Shaping a minibinder against the acetyltransferase At1g77540

The target is the plant acetyltransferase At1g77540: MTNTAATTEAKMATEPPKIVWNEGKRRFETEDHEAFIEYKMRNNGKVMDLVHTYVPSFKRGLGLASHLCVAAFEHASSHSISIIPSCSYVSDTFLPRNPSWKPLIHSEVFKSSI

The starting binder has 71 residues: GPPRYVYSYLRWLYYERLREHGLLDQVLDDDDAAADDDDEEIDPNLTPQQLVPALRAIRARRRERRAAAAA

Backbone model:
């Protein structure tokens, strides 16, 4: 099968990219390890601070940053962990686009009147 | 205290304000790639209309830093 619009063929034919949890590196990442969202655990494992999200330039336009965030938020939800959105992608892009995840945000971090 | 999470929370509130005023699409772009964080402050007294260019500028600087790091 050949198609001149083949630039998206691998992505159109596949399900969302598989994101794996790399607990040793404190990341949720693509299977090839090239894109990831990194976290730090706080409050005795009850809070996940999402500190850094990285997607290399050749993987952009595929929704990977969003999928990485979903994996982290789903993990936190299933383990009763709350989120601190220290990473600017999470606070400035992911949450504004996906307000339904707002309840997982750790309220004690934001109790101050700042 | 650690200022980043405070500034991230404040920026999130600014985006919520833009959404309430129908201005969110003027700031959010199609760039799915995340950049390294920054601690840029935004004047809390800006109107929603003034927030649009301020947030766009922050996002542009993130893209520039990301491009420079990839080079």
């Amino acid at each position: 099968m050949t198609n001149t619009a083949a630039t998206t063929e691998a992505k159109m034919a596949t399900e969302p990219p598989k994101i794996v949890w790399n607990e040793g590196k404190r990341r949720f990442e693509t299977e090839d390890h090239e894109a990831f969202i990194e976290y730090k655990m706080r409050n005795n494992g009850k809070v996940m601070d999402l500190v850094h999200t990285y997607v290399p330039s050749f993987k952009r336009g595929l929704g990977l940053a969003s999928h990485l965030c979903v994996a982290a938020f789903e993990h936190a939800s299933s383990h009763s962990i709350s989120i601190i959105p220290s990473c600017s992608y999470v606070s400035d892009t992911f949450l504004p686009r996906n307000p339904s995840w707002k309840p997982l945000i750790h309220s004690e971090v934001f109790k101050s009147s700042i | 205290g650690p200022p980043r999470y405070v500034y991230s929370y404040l920026r999130w509130l600014y985006y919520e304000r833009l959404r309430e005023h129908g201005l969110l699409d003027q700031v959010l772009d199609d760039d799915d790639a995340a950049a390294d964080d920054d601690d840029e402050e935004i004047d809390p007294n800006l109107t929603p209309q003034q927030l649009v260019p301020a947030l766009r500028a922050i996002r542009a600087r993130r893209r520039e830093r990301r491009a420079a790091a990839a080079a």

The site on the target combines strand residues such as I84 and P85, a loop carrying S86, a helical stretch from S88 to K102, and the nonpolar V109 and F110. The binder lays its first helix across this surface, with an acidic loop and its third helix alongside. All structures and binding outcomes here come from a prediction model, not from measurement. Each round mutates the parent sequence, the best design up to that point.

Round 1 makes A33S in the binder's loop, where alanine grazes target V55, R60 and Y89. Predicted binding is about level with the parent sequence, which stays. Serine brushes target R60, A65 and Y89, and binder D36 gains a backbone-mediated hydrogen bond to target S88, without evident benefit.

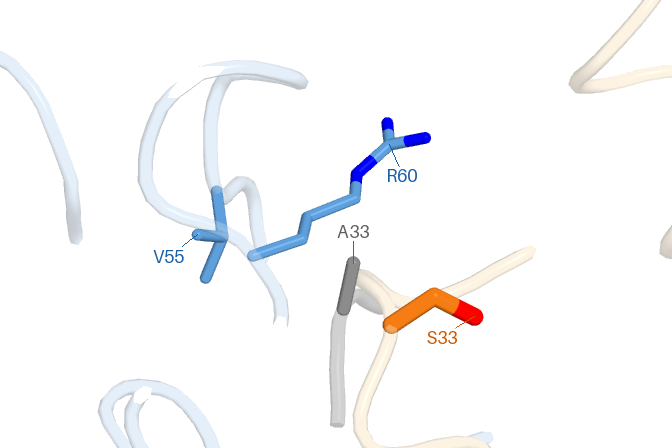
A33S near target V55 and R60, with the old side chain gray, the new one orange and target residues blue. Throughout, dashed lines are the polar contacts of just the one model drawn; the discussion ignores those that don't recur across predictions.

Round 2 replaces the same lightly touching alanine through A33G. This binder is predicted to bind much like the parent sequence and is not kept. Glycine skims target V55, A65 and Y89, suggesting that the methyl group contributes little.

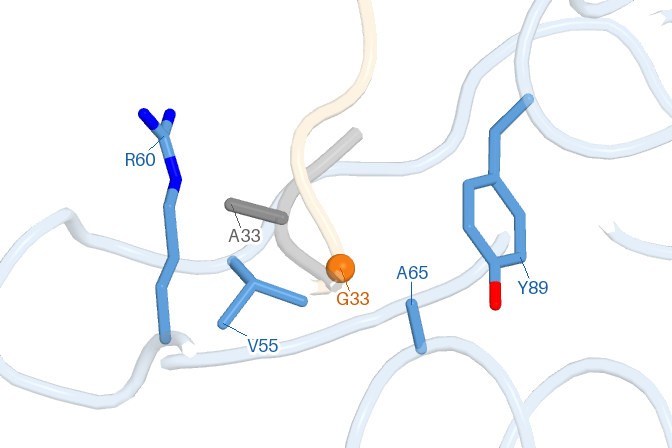
A33G with target V55, R60, A65 and Y89.

Round 3 combines Y5M, L10K, D32N and R59E. Binder Y5 rests on target I84 and V109, L10 has no stable contact, D32 grazes the target around G63, and R59 hydrogen-bonds to target T93 and the D92 backbone. This form is expected to grip far less tightly and is discarded. It has no reliable modelled position. Placing glutamate near target D92 may cause repulsion, but the four mutations cannot be separated.

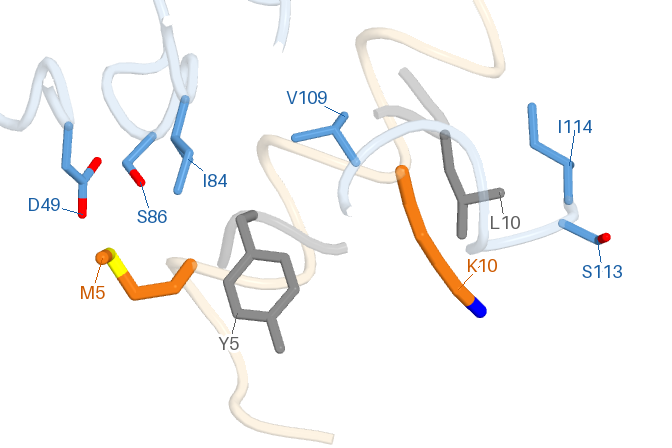
Y5M and L10K with target I84, S86 and V109.

Round 4 brings Y15P, D30W, D32G and D36E. Binder Y15 lies against target D92 and P96, while the three aspartates lightly touch target residues including R97, Y89 and S88, respectively. The binder should bind far less avidly than the parent sequence, which stands. The model cannot place it with confidence. Proline is one suspect, since it removes the ring and tends to disrupt a helix.

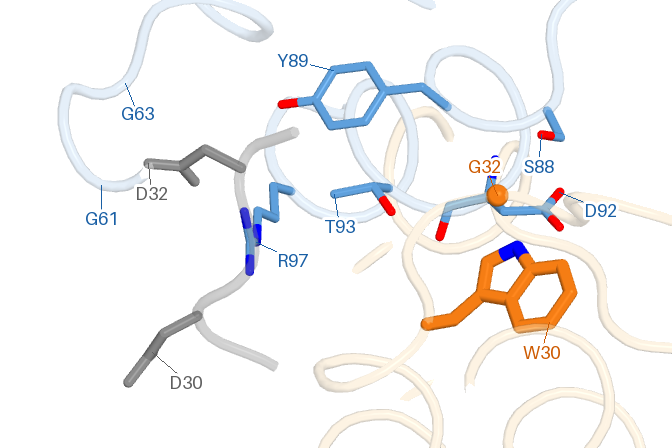
D32G and D30W, overlaid on the earlier pose, with target G61, G63, Y89 and R97.

Round 5 makes Y5R, replacing the tyrosine that covers target I84 and V109. The variant is predicted to engage the target more strongly and becomes the parent sequence. Arginine keeps both contacts, presumably through its aliphatic stem, and binder A35 settles against target Y89. The new charge also sits near target R42, normally an unfavorable pairing, so the contacts do not fully explain the gain.

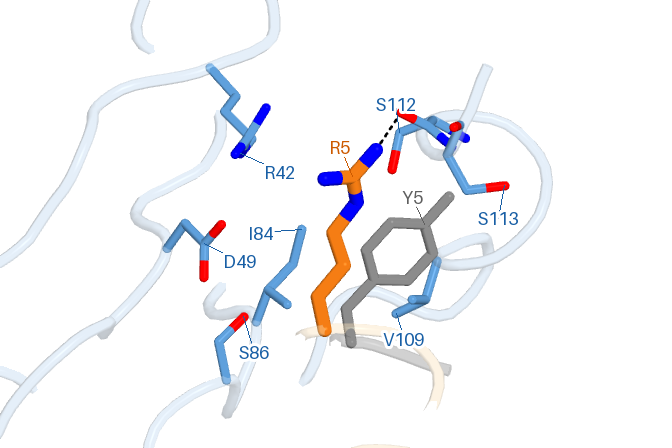
Y5R with target R42, D49, I84 and V109.

Round 6 pairs Y9E with R62A. In the parent sequence, binder Y9 covers target I105, V109 and F110, and R62 forms a salt bridge with target D92. The variant is dropped, with weaker predicted binding. E9 touches only target P85, A62 has no lasting contact, and R5 leaves target I84 and V109. Binder S8 and W12 gain hydrogen bonds to target S91, but these probably cannot offset the lost nonpolar cover and charge pairing.

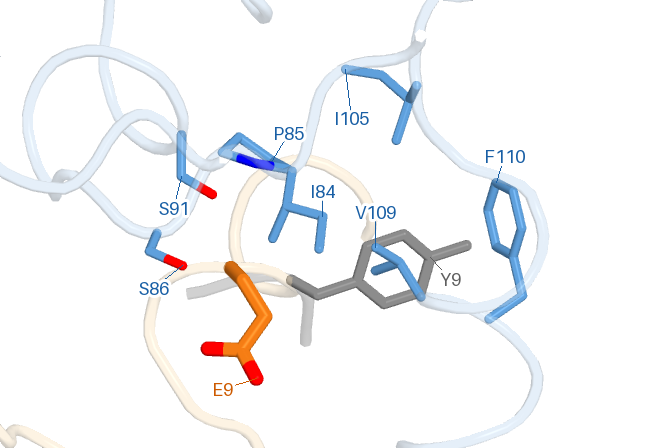
Y9E with target P85, I105, V109 and F110.

Round 7 combines Y9K, W12Y, A35L and D38Y. Binder Y9 covers the same nonpolar patch, W12 lies against target S91, L95, K102 and I105, A35 meets target S88 and Y89, and D38 is near the like-charged target D92. Predicted binding falls sharply, and the parent sequence stays. No dependable complex emerges. A charge at position 9 may again suit the patch poorly, though it is not tested alone.

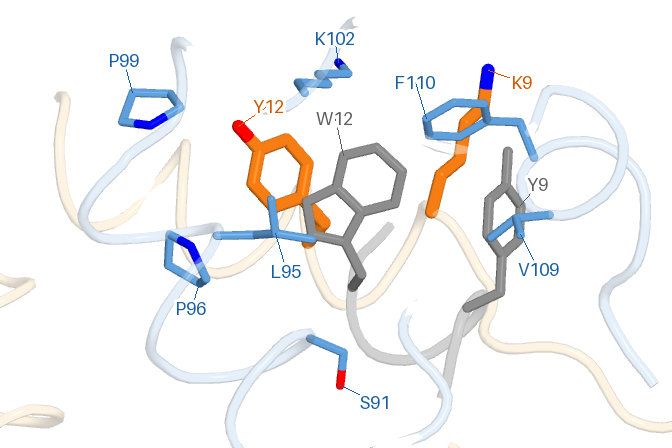
W12Y and Y9K with target L95, K102, V109 and F110.

Round 8 makes R4Y and D30S. Binder R4 grazes target S86, and D30 has a backbone-mediated hydrogen bond to target R97. This binder is predicted to bind more loosely and is set aside. Y4 now sits on target I84, while R5 gives up I84 and V109 for a hydrogen bond to the target V51 backbone. S30 only brushes target R97. The new ring may displace its neighbor, although the weakened loop contact could also matter.

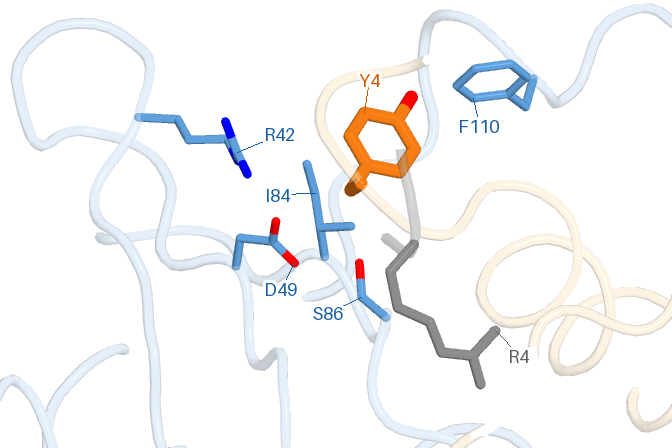
R4Y, with the old binder overlaid on the new pose, near target R42, I84 and S86.

Round 9 pairs L24A with R59K. Binder L24 rests on target P96, and R59 hydrogen-bonds to target T93 and the D92 backbone. This form is expected to grip much less tightly and is not retained. Its placement is uncertain. Alanine offers less nonpolar surface, and lysine keeps the charge without arginine's spread of hydrogen-bond donors, so either could contribute.

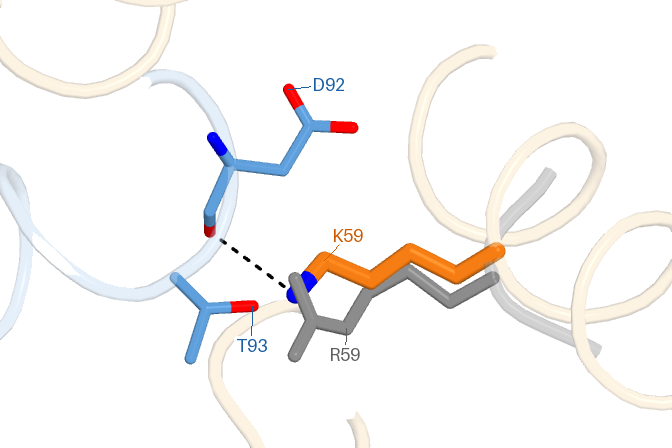
R59K with target D92 and T93.

Round 10 introduces L24W and L28W. Both binder leucines touch target P96, and L28 also meets target R97. The binder should bind far less avidly than the parent sequence, which remains. With no trustworthy pose to inspect, one can only infer that two indole rings may crowd a space that accommodates leucines.

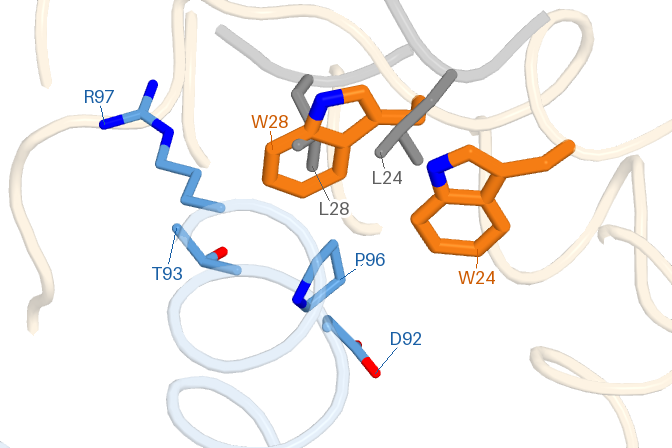
L28W and L24W with target P96 and R97.

Round 11 combines P3A, L10A, R66H and A70L. Binder P3 has no stable contact, L10 leans on target F110, R66 lies near the like-charged target R60, and A70 grazes target S57. The variant is predicted to engage far more weakly and is discarded. H66 hydrogen-bonds to target R60 and L70 meets target S57, but binder positions 9 and 10 both lose target F110, and A35 loses target S88 and Y89. These losses plausibly outweigh the peripheral gains.

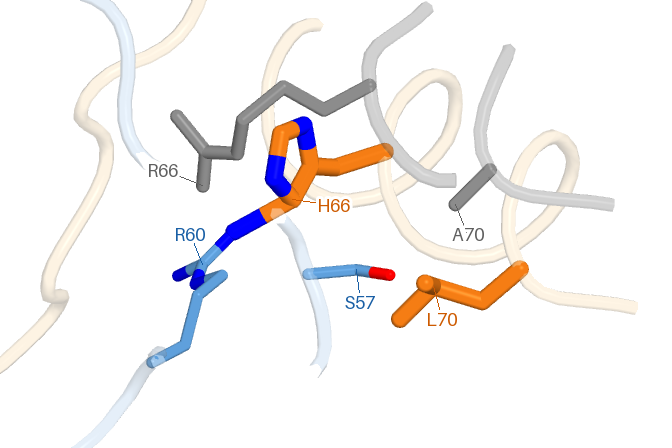
R66H and A70L with target S57 and R60.

Round 12 makes R4W and R5Y, replacing the arginine that grazes target S86 and the one lying on target I84 and V109. The variant is dropped, as its predicted binding is far worse. W4 finds no steady partner, Y5 keeps only target I84, and binder V6 and A35 lose their packing contacts. Undoing Y5R likely costs something, and the tryptophan may add to that cost.

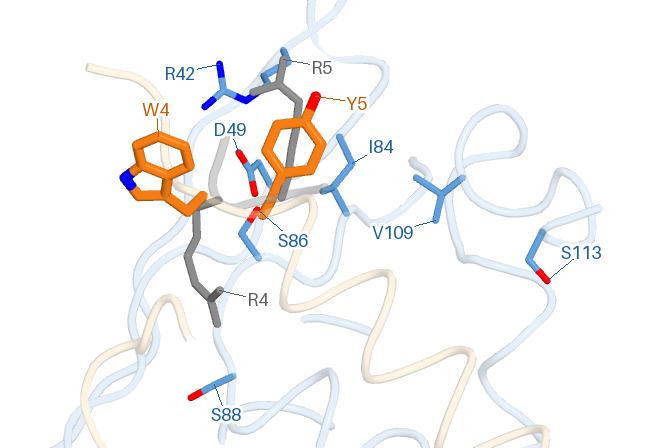
R5Y and R4W with target R42, I84, S86 and V109.

Round 13 makes A33K, where the alanine now only skims target Y89. Predicted binding is far below that of the parent sequence, which stays. The model finds no convincing arrangement. Since serine and glycine were tolerated in the starting binder, lysine's length or its positive charge near target R60 is the likely difficulty.

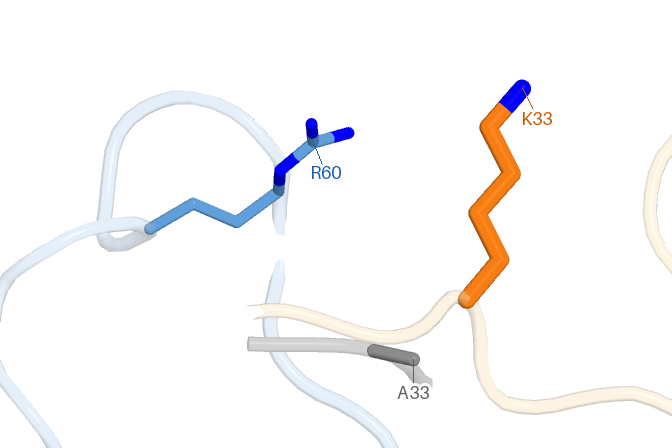
A33K with target R60.

Round 14 makes S8N. Binder S8 sits against target S86 and hydrogen-bonds to its backbone. This binder is predicted to bind about as well as the parent sequence and is not adopted. Asparagine preserves both interactions and reaches target S91, while binder A35 loses target S88 and Y89. Either small polar side chain appears to serve.

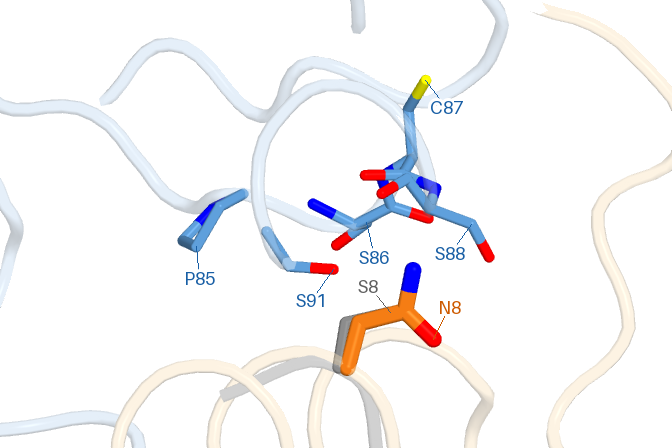
S8N with target P85, S86 and S91.

Round 15 pairs P3L with L28G. Binder P3 has no regular partner, whereas L28 lies against target P96 and R97. This form is expected to grip far less tightly and is rejected. No pose is well defined. Glycine removes the contacting side chain and may loosen the loop, though P3L could share the blame.

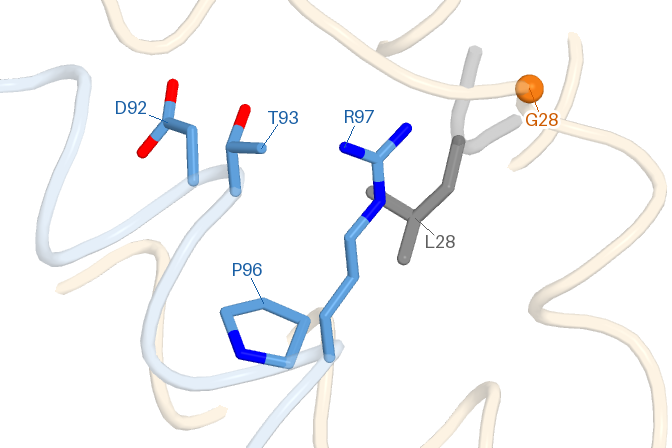
L28G, overlaid on the earlier pose, with target P96 and R97.

Round 16 makes R4M and E16Q. Binder R4 brushes target S86, and E16 forms a salt bridge with target K102. The binder should bind much less avidly, so the parent sequence stands. Its position on the target is unresolved. Glutamine cannot supply the charge that pairs with lysine, a plausible cost that cannot be separated from that of R4M.

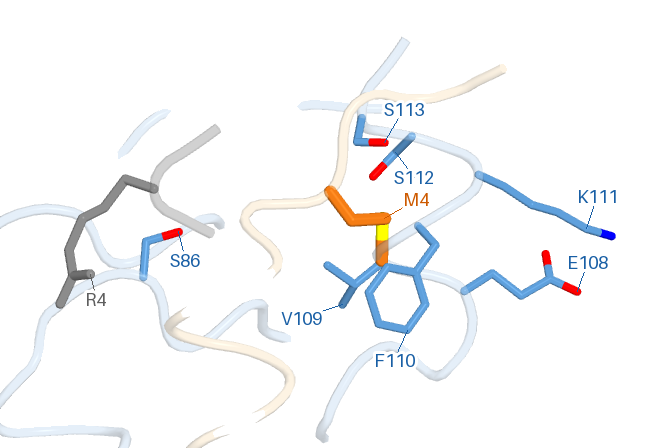
R4M, overlaid on the earlier pose, with target S86, V109 and F110.

Round 17 combines R4H, W12I, A35S and R62N. Binder R4 grazes target S86, W12 spans target S91, L95, K102 and I105, A35 meets target S88 and Y89, and R62 pairs with target D92. The variant is predicted to engage far more weakly and is not kept. H4 rests on target S86 and S35 hydrogen-bonds to target S88, but I12 reaches only target L95 and I105, and N62 loses the salt bridge. The reduced coverage and missing charge probably dominate.

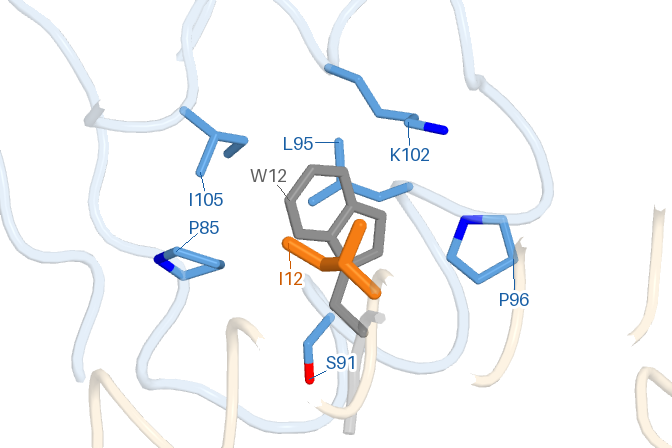
W12I with target S91, L95, K102 and I105.

Round 18 pairs W12Y with A71Q. Binder W12 spans target S91, L95, K102 and I105, and the terminal A71 has no stable contact. The variant is kept as the parent sequence, with better predicted binding. Tyrosine retains all the tryptophan's partners, Q71 stays free, and binder L28 loses target R97. The smaller ring may fit better, but the contacts do not explain the gain or assign it to either mutation. W12Y alone is therefore unlikely to account for round 7.

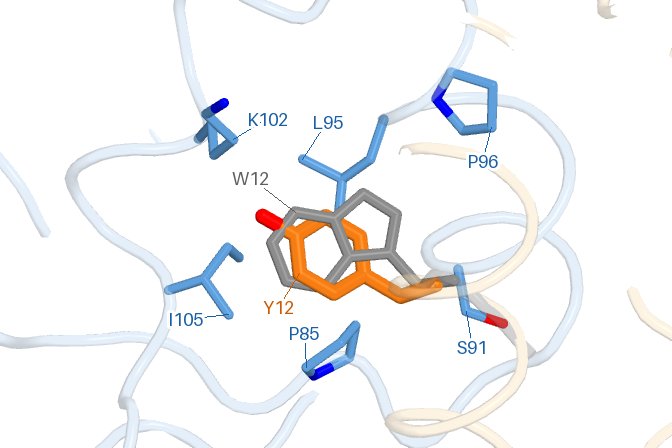
W12Y with target S91, L95, K102 and I105.

Round 19 brings P48V, V52A, P53E and I58M, all in the binder's third helix and none at a position in steady contact with the target. Predicted binding rises, and the variant becomes the parent sequence. Only M58 brushes the target, at D92. Binder R4 settles on target S86 and Y15 hydrogen-bonds to target D92, while R59 loses its bond to target T93 and D37 its bond to the target S88 backbone. Replacing two prolines may steady the helix, an indirect effect that these grouped mutations cannot establish.

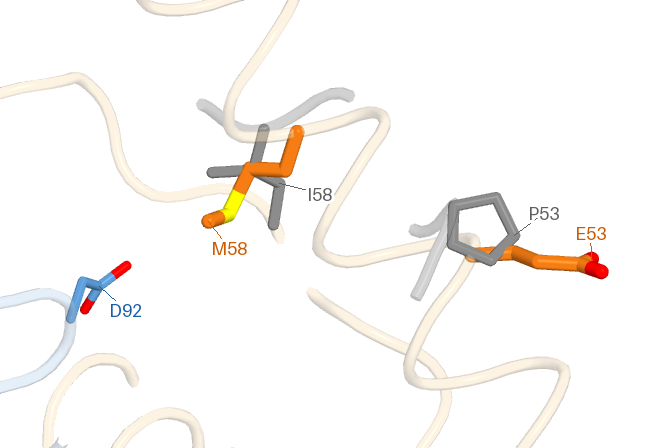
I58M and P53E with target D92.

The best design carries Y5R, W12Y, P48V, V52A, P53E, I58M and A71Q. It has a confidently modelled interface and far better predicted binding than the start. Its sequence is: GPPRRVYSYLRYLYYERLREHGLLDQVLDDDDAAADDDDEEIDPNLTVQQLAEALRAMRARRRERRAAAAQ

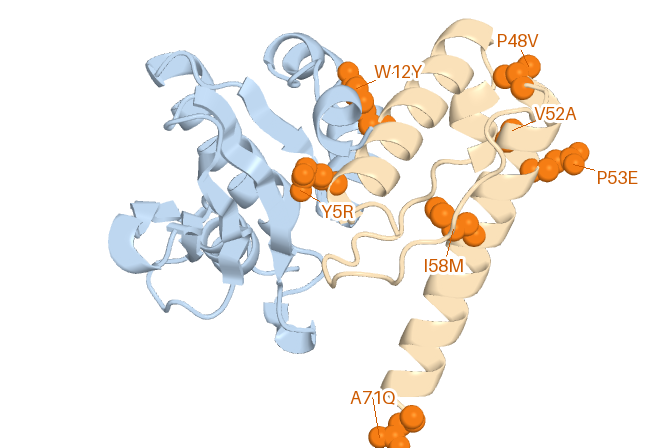
The final complex, with the target pale blue, the binder pale orange and side chains that differ from the start as orange spheres.

The predictions favor a binder whose first helix covers the target's nonpolar patches and pairs with the charges beside them. Arginine is preferred to tyrosine at binder position 5, over target I84 and V109. Position 8 takes serine or asparagine for the target S86 backbone. Y9 and L10 cover target F110, with Y9 extending to I105 and V109, and an aromatic ring at position 12, tyrosine in the best design, meets target L95, K102 and I105. Binder R11, Y15, R59 and R62 surround target D92, E16 pairs with target K102, and leucines at 24 and 28 rest on target P96. The acidic loop adds polar contacts to target H52, R60, S88 and R97.

The clearest predicted liability is lysine at binder position 33, which seems to need a small residue. Evidence from combined mutations also argues against a charge at 9, proline at 15, aromatic residues at 4, much larger or smaller residues at 24 and 28, and the loss of E16, R59 or R62. Beyond these contacts, the predictions favor the revised third helix, even though it adds almost no direct contact of its own.